# Redesigning a minibinder against a Duf167 domain

The surface covered by the binder was a stretch of helices, adjoining loops and a little strand on a Duf167 domain protein from Sclerotiniaceae. The binder was a helical miniprotein of 83 residues. All structures and binding effects described here were inferred by computation, and none was observed in an experiment.

Target sequence: MASIIPTMKCTAGGFLKIVKQTIHLSCHVKPNSSASRVGVKAFSDTSSSIEVCVAQPARDNEANKGVVEVLSHILKCPKTDLEVIRGKTSKNKIIAYKGIEDLLANDSLAELTLEGVRQRLQMASRTAEP

Starting binder: QFILSRRLKRRLLRFFQQQVDDLIEQYSRVKRKLRKLLARMARNGGRGSRQQQQQEQSFRNEMQQIKRQLKLIAKIMKIIKAS

Here is the predicted structure of the unmutated complex.
């Protein structure tokens, strides 16, 4: 209940933040997932990262491609708007979402944009089973 | 100042958040079309036809309209949250 009314400096949970007119997503990537489990697992407003299941094997290049593909589909953006900027050899990755800089330049629009991203992730997380 | 029941407040905020999600998607689609158009104009020596220049301006106008709509919704949601 404490986060029902977002403030001007928007906070969409620990896994989402705005950095230099991009959005950074903190993800924990689970490789080798079955097709039925590929996607984003359930998360809360206080989650520090979101779990993203990908079909690709644990090899870093494959897992990186997998997380970008999953997020590209969920966010309805081209893969080129998404980049793994940290944790390329780790299951804990930071993905930068670029291409929406104009929407992030204004504090009110930035808050709405961040909440829109959160809602897309929440809607896609319908398969929140272990 | 408006005074709203908690139930109505939550329903209104959900409605406007859905509108925000749709507008962000529309913005992204138009921006992609603009990027493709600009790339085509650049391949032709940087000189776009009159039709391409009009299409460019049309896409930019649409993006500005979407941003204007988002700003209005932000104001409305702020009022609802304060009520």

Each round made changes to the parent, meaning the best design up to that point, and compared the variant with it.

## Round 1: L8E/Q18D

Leu8 and Gln18, both in the binder's first helix, became acidic. Neither had assignable contacts, because the starting design could not be placed reliably on the target. Per the model, L8E/Q18D probably boosted affinity, and the variant became the parent.

Neither new residue touched the target consistently, so contacts did not explain the gain. Tempering the binder's strong positive charge may have helped, but the two changes were not tested separately.

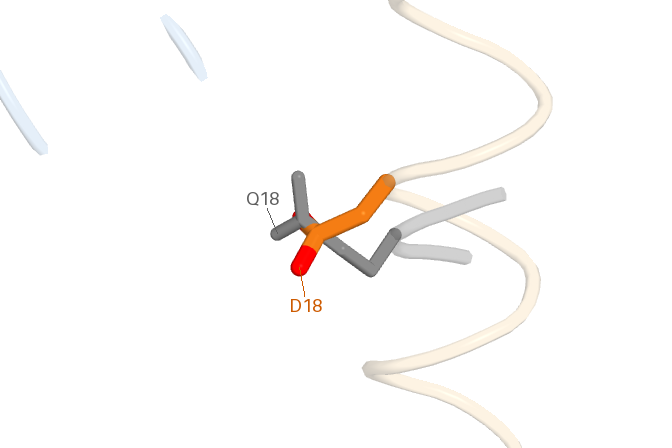
Q18D, with no target residue near enough to draw; close-ups show the old side chain in gray, the new one in orange and target residues in blue. These views use one predicted model apiece and draw its polar contacts as dashes; the text goes by what most predictions agree on, which may be fewer bonds.

## Round 2: R32H

Arg32 of the first helix, which rested against the target's Pro78, became histidine. The R32H variant outperformed the parent in predicted binding and replaced it.

His32 lay against the same proline. A compact ring may have suited that nonpolar surface better than a long, charged chain.

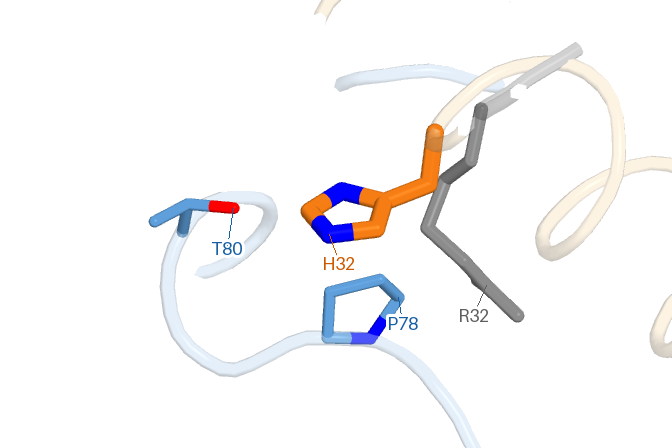
R32H beside the target's Pro78 and Thr80.

## Round 3: S28Y/K71M

Ser28 of the first helix, which grazed the target's Cys77, Pro78 and Asp81, became tyrosine. Lys71 of the second helix, which lay on the target's Leu109, became methionine. With S28Y/K71M, modelled affinity fell sharply, and the parent was kept.

The variant had no dependable placement on the target. Tyrosine may have been too bulky for the space around serine, although the change at position 71 could also have been responsible.

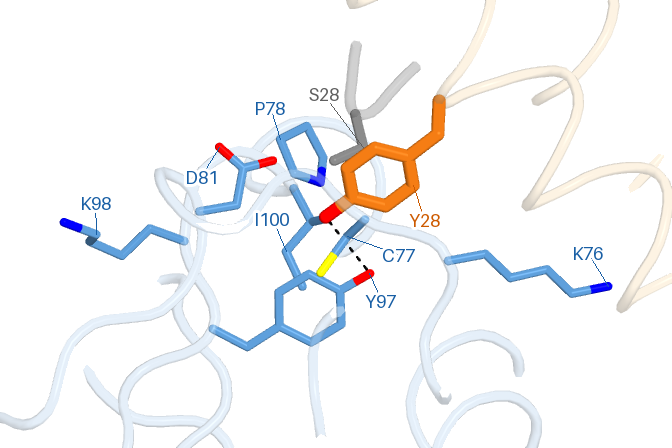
S28Y among target residues including Cys77, Pro78, Asp81 and Tyr97.

## Round 4: Q17L

Gln17, in the first helix and against the target's Glu115, became leucine. Predicted affinity for the Q17L variant went up, and the change was carried forward.

Leu17 touched both Glu115 and Gln119 of the target. Leucine favors helices and can cover the carbon stems of long polar side chains, which may explain the gain. Elsewhere, the binder's Asp21 formed a salt bridge with Arg120, while its Tyr27 and Leu70 met the target's Ile100 and Leu112, respectively.

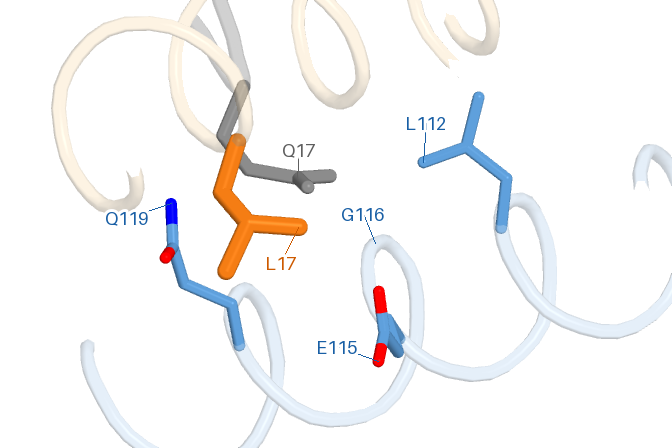
Q17L near the target's Leu112, Glu115, Gly116 and Gln119.

## Round 5: I24V/Y27D

Ile24, which sat on the target's Thr113, became valine. One helical turn along, Tyr27 became aspartate; it had covered the target's Ile100 and Leu103 and hydrogen-bonded to Asp102. Per the model, I24V/Y27D probably lowered affinity greatly, so the parent stayed.

No reliable complex emerged. Both changes removed nonpolar surface, and aspartate would have put a negative charge beside the target's Asp102. Either effect could have contributed.

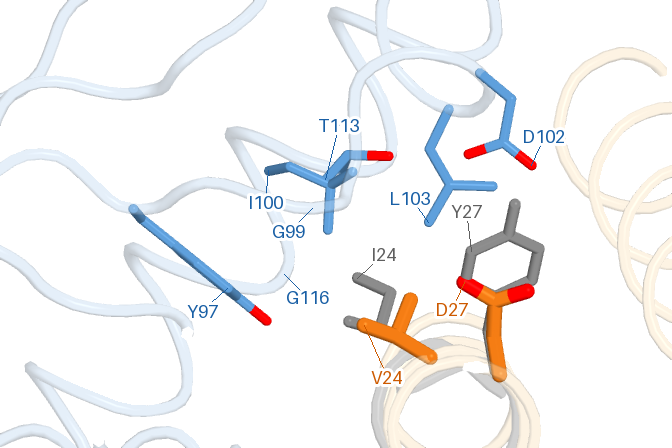
I24V/Y27D with target residues including Ile100, Asp102, Leu103 and Thr113.

## Round 6: K67E

Lys67 of the binder's second helix, which lay against the target's Asp102, became glutamate. The K67E variant underperformed the parent in computed binding and was dropped.

Glu67 touched the target's Leu109 instead. The binder's Leu70 and Ala74 came off Leu112, and its Lys31 lost a hydrogen bond to the backbone of the target's Gly99. Repulsion from the acidic Glu101 and Asp102 of the target may have shifted the helix.

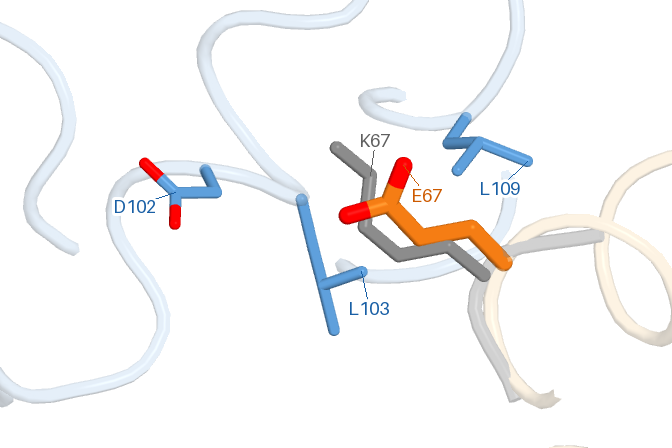
K67E near the target's Asp102, Leu103 and Leu109.

## Round 7: R29W

Arg29, a first-helix residue without any lasting target contact, became tryptophan. With R29W, predicted affinity stayed about where it was, and the parent was retained.

Trp29 lay across the target's loop at Lys76, Cys77 and Pro78 and hydrogen-bonded to the Lys76 backbone. The binder's Ser28 also engaged Cys77 and Tyr97. However, its Leu70 and Ala74 left the target's Leu112, so gains along one helix may have been offset along the other.

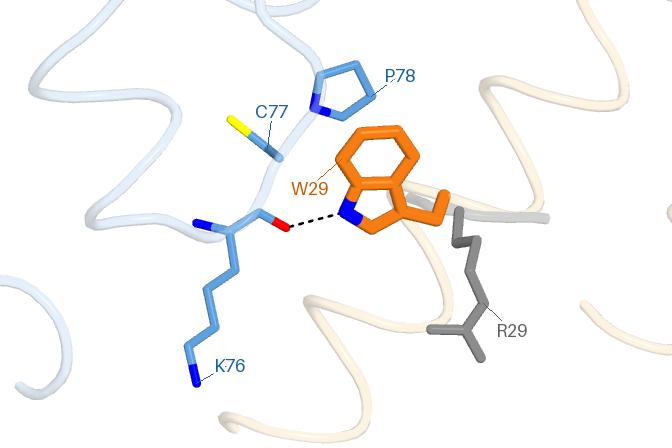
R29W beside the target's Lys76, Cys77 and Pro78.

## Round 8: D18E

Asp18 of the first helix, by now hydrogen-bonded to the target's Gln119, was lengthened to glutamate. Predicted affinity for the D18E variant stayed about the same, and the change was not adopted.

Glu18 made no persistent contact, while the binder's Ile24 reached the target's Gly116 and its Glu25 paired with Arg120. The lost hydrogen bond was perhaps worth little, or was compensated.

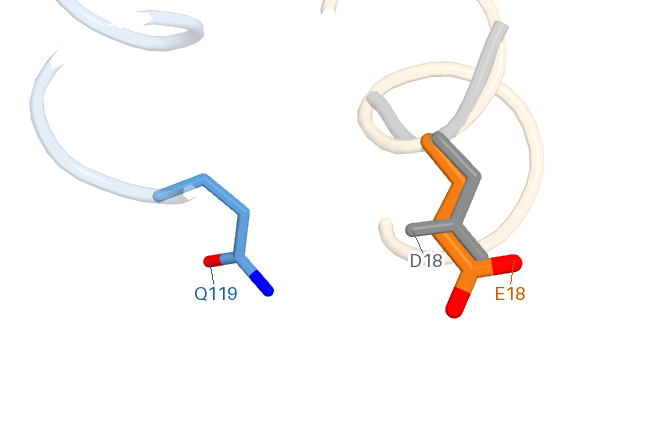
D18E near the target's Gln119.

## Round 9: D21N

Asp21 of the first helix became asparagine. It had leaned on the target's Arg120, making a salt bridge and a hydrogen bond involving the backbone. Per the model, D21N probably boosted affinity, and this variant became the parent.

Asn21 nestled against the target's Gly116 and Arg120, hydrogen-bonding to the Gly116 backbone and to Gln119. Unlike a carboxylate, an amide can donate a hydrogen bond to a backbone carbonyl, a plausible advantage here. Arg120 still had partners, because the binder's Asp22 and Glu25 formed salt bridges with it. Contacts along the binder's second helix also shifted, with Ile73 leaving the target's Leu112.

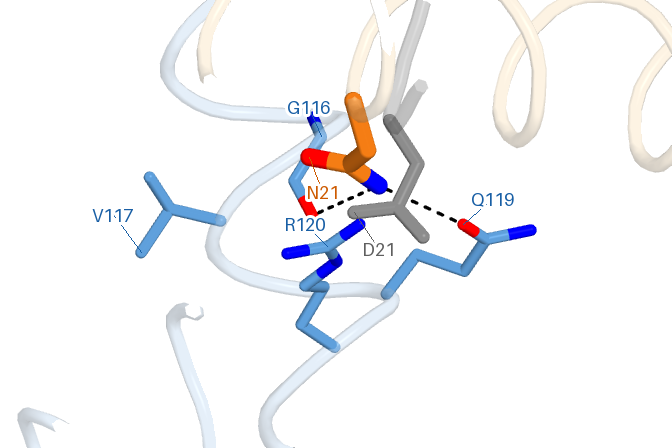
D21N with the target's Gly116, Val117, Gln119 and Arg120.

## Round 10: Y27W/R29W

Two first-helix residues became tryptophan. Tyr27 had covered the target's Ile100 and Leu103 and hydrogen-bonded to Asp102, whereas Arg29 had no stable partner. The Y27W/R29W variant outperformed the parent in modelled binding, and both changes were kept.

Trp27 spread over the target's Ile100, Asp102 and Leu103 and hydrogen-bonded to the Gly99 backbone. Trp29 covered Cys77 and Pro78 and bonded to the Lys76 backbone. Each indole thus offered a broad face and a hydrogen-bond donor to a target loop. R29W alone had been neutral, but on an earlier parent, so the gain could not be assigned to Trp27.

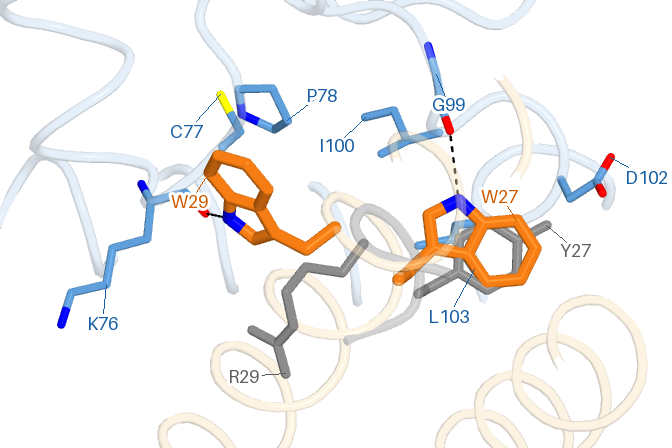
Y27W/R29W with the target's Lys76 to Pro78, Gly99, Ile100, Asp102 and Leu103.

## Round 11: R14N

Arg14, early in the first helix and against the target's Met123, became asparagine. With R14N, computed affinity hardly moved, and the parent stayed.

Asn14 only brushed the target's Gln119, and the salt bridge from the binder's Lys31 to Glu101 disappeared. Neither that bridge nor the Met123 contact seemed essential.

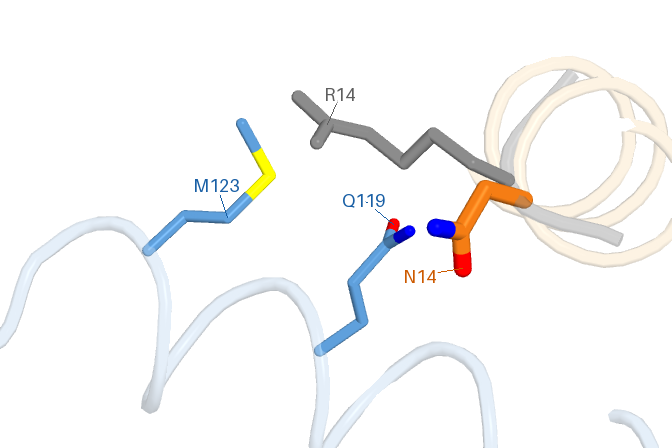
R14N near the target's Gln119 and Met123.

## Round 12: D18E/S28A

The binder's Asp18, hydrogen-bonded to the target's Gln119, became glutamate. Its Ser28, which touched Cys77 and hydrogen-bonded to Tyr97, became alanine. Predicted affinity for the D18E/S28A variant was essentially unchanged, and neither change was kept.

Glu18 scarcely reached Gln119, and Ala28 preserved the Cys77 contact without the hydrogen bond. Together with round 3, this suggested that small size mattered more at position 28 than a hydroxyl group did.

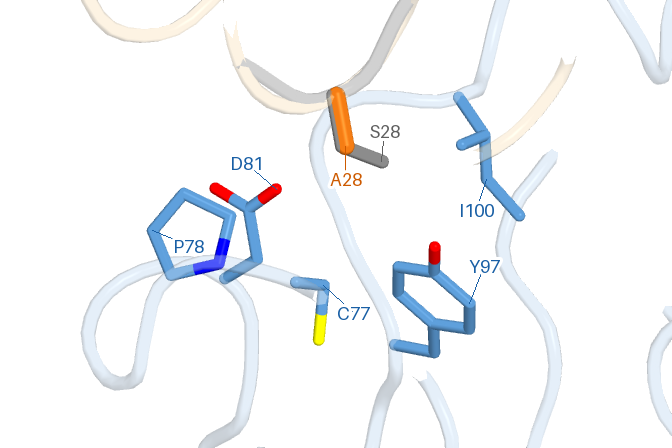
S28A with target residues including Cys77, Pro78 and Tyr97.

## Round 13: W27Y/K67M

The binder's Trp27, lying over the target's Ile100, Asp102 and Leu103 and bonded to the Gly99 backbone, reverted to tyrosine. Its Lys67, only lightly touching Asp102, Leu103 and Leu109, became methionine. Per the model, W27Y/K67M probably did not alter affinity, and the parent was retained.

Tyr27 hydrogen-bonded to Asp102 and rested on Leu103, while Met67 settled more firmly against the residues lysine had grazed. Either the two rings served similarly, or methionine made up for the smaller one.

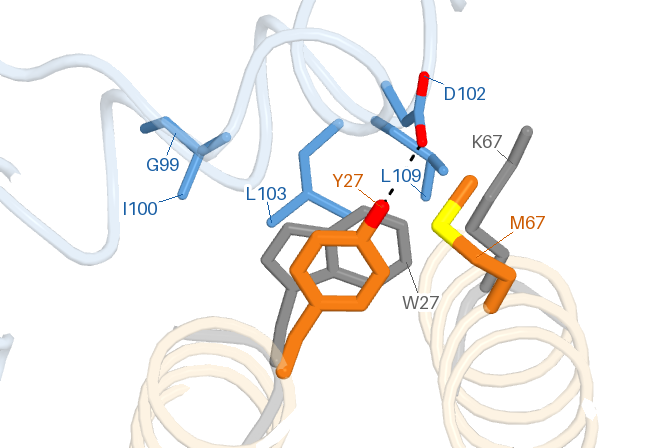
W27Y/K67M with the target's Gly99, Ile100, Asp102, Leu103 and Leu109.

## Round 14: I24D/K67Y

The binder's Ile24, seated on the target's Thr113, became aspartate. Its Lys67, in light contact with Asp102, Leu103 and Leu109, became tyrosine. The I24D/K67Y variant fell far short of the parent in predicted binding and was discarded.

The model found no trustworthy arrangement for the complex. Burying a charge in place of isoleucine would likely have been costly, but crowding by the binder's Tyr67 could not be excluded.

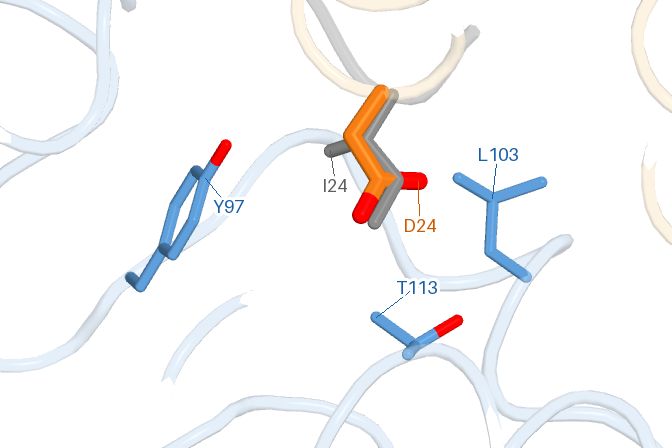
I24D, overlaid on the parent's pose, with the target's Tyr97, Leu103 and Thr113.

## Round 15: E25S

Glu25 of the first helix, which touched the target's Lys76 and formed a salt bridge with Arg120, became serine. With E25S, expected affinity held roughly level, and the parent stayed.

Ser25 hydrogen-bonded to Arg120 and to the backbone of the target's Leu75 and Lys76. The binder's Asp22 took over the salt bridge, which may have cushioned the loss of charge.

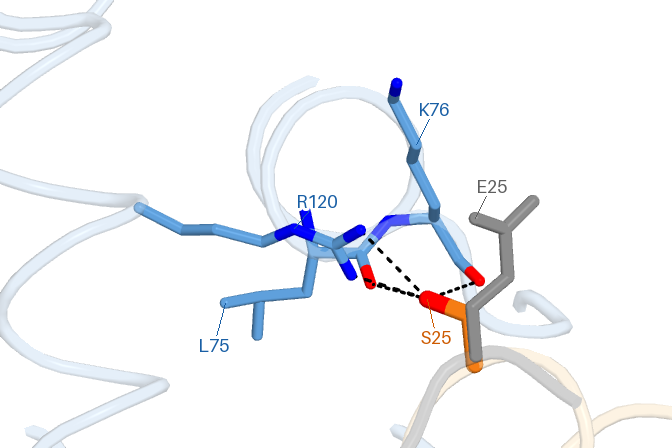
E25S with the target's Leu75, Lys76 and Arg120.

## Round 16: R14S/I73Y

The binder's Arg14, against the target's Met123, became serine. Ile73 of the second helix, which just reached the target's Leu112, became tyrosine. Predicted affinity for the R14S/I73Y variant stayed about the same, and it was not adopted.

Ser14 grazed the target's Gln119, and Tyr73 had no consistent partner. Both positions appeared peripheral.

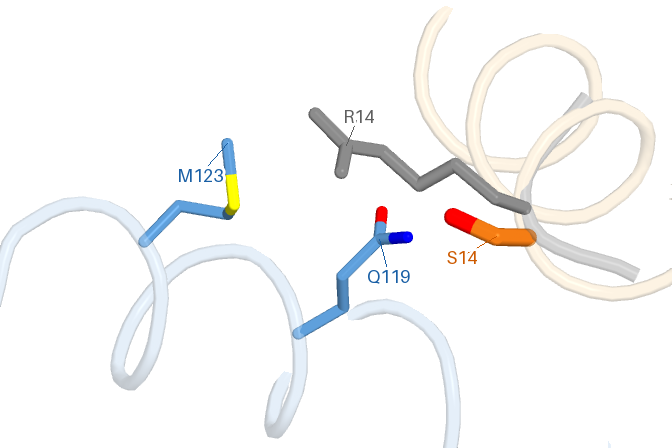
R14S near the target's Gln119 and Met123.

## The final design

The best design came from round 10 and carried L8E/Q17L/Q18D/D21N/Y27W/R29W/R32H. It was predicted to bind far better than the starting design, with a confidently modelled interface.

Final binder: QFILSRREKRRLLRFFLDQVNDLIEQWSWVKHKLRKLLARMARNGGRGSRQQQQQEQSFRNEMQQIKRQLKLIAKIMKIIKAS

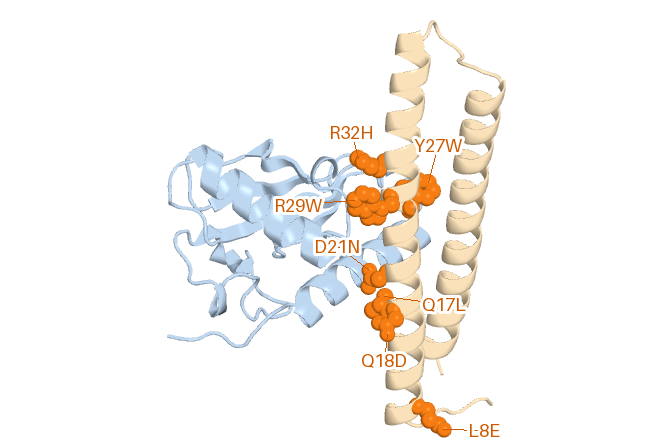
The final complex, with the target in pale blue, the binder in pale orange and side chains that differ from the start as orange spheres.

## What this target wants from a binder

The binder's first helix carried most of the modelled interface. Against the target helix bearing Glu115, Gly116 and Gln119, the predictions favored leucine at binder position 17 and a neutral amide at 21, with an acid at 22 or 25 available to the target's Arg120. They favored keeping Ile24 on the target's Thr113 and an aromatic ring at 27 over Leu103. Beside the target's Cys77 and Pro78, they favored a small residue at 28 and histidine at 32, with tryptophan at 29 helping only in combination.

The second helix added support, placing Leu70, Lys71 and Met77 on the target's Leu103, Leu109 and Leu112, respectively, and pairing Lys81 with the target's Glu115. Binder positions 14, 18 and 73 tolerated the substitutions tried.

The predictions disfavored an acid at binder position 67, near the target's Asp102. They also argued against acids at 24 or 27 and bulk at 28, although each of those warnings came from a paired change.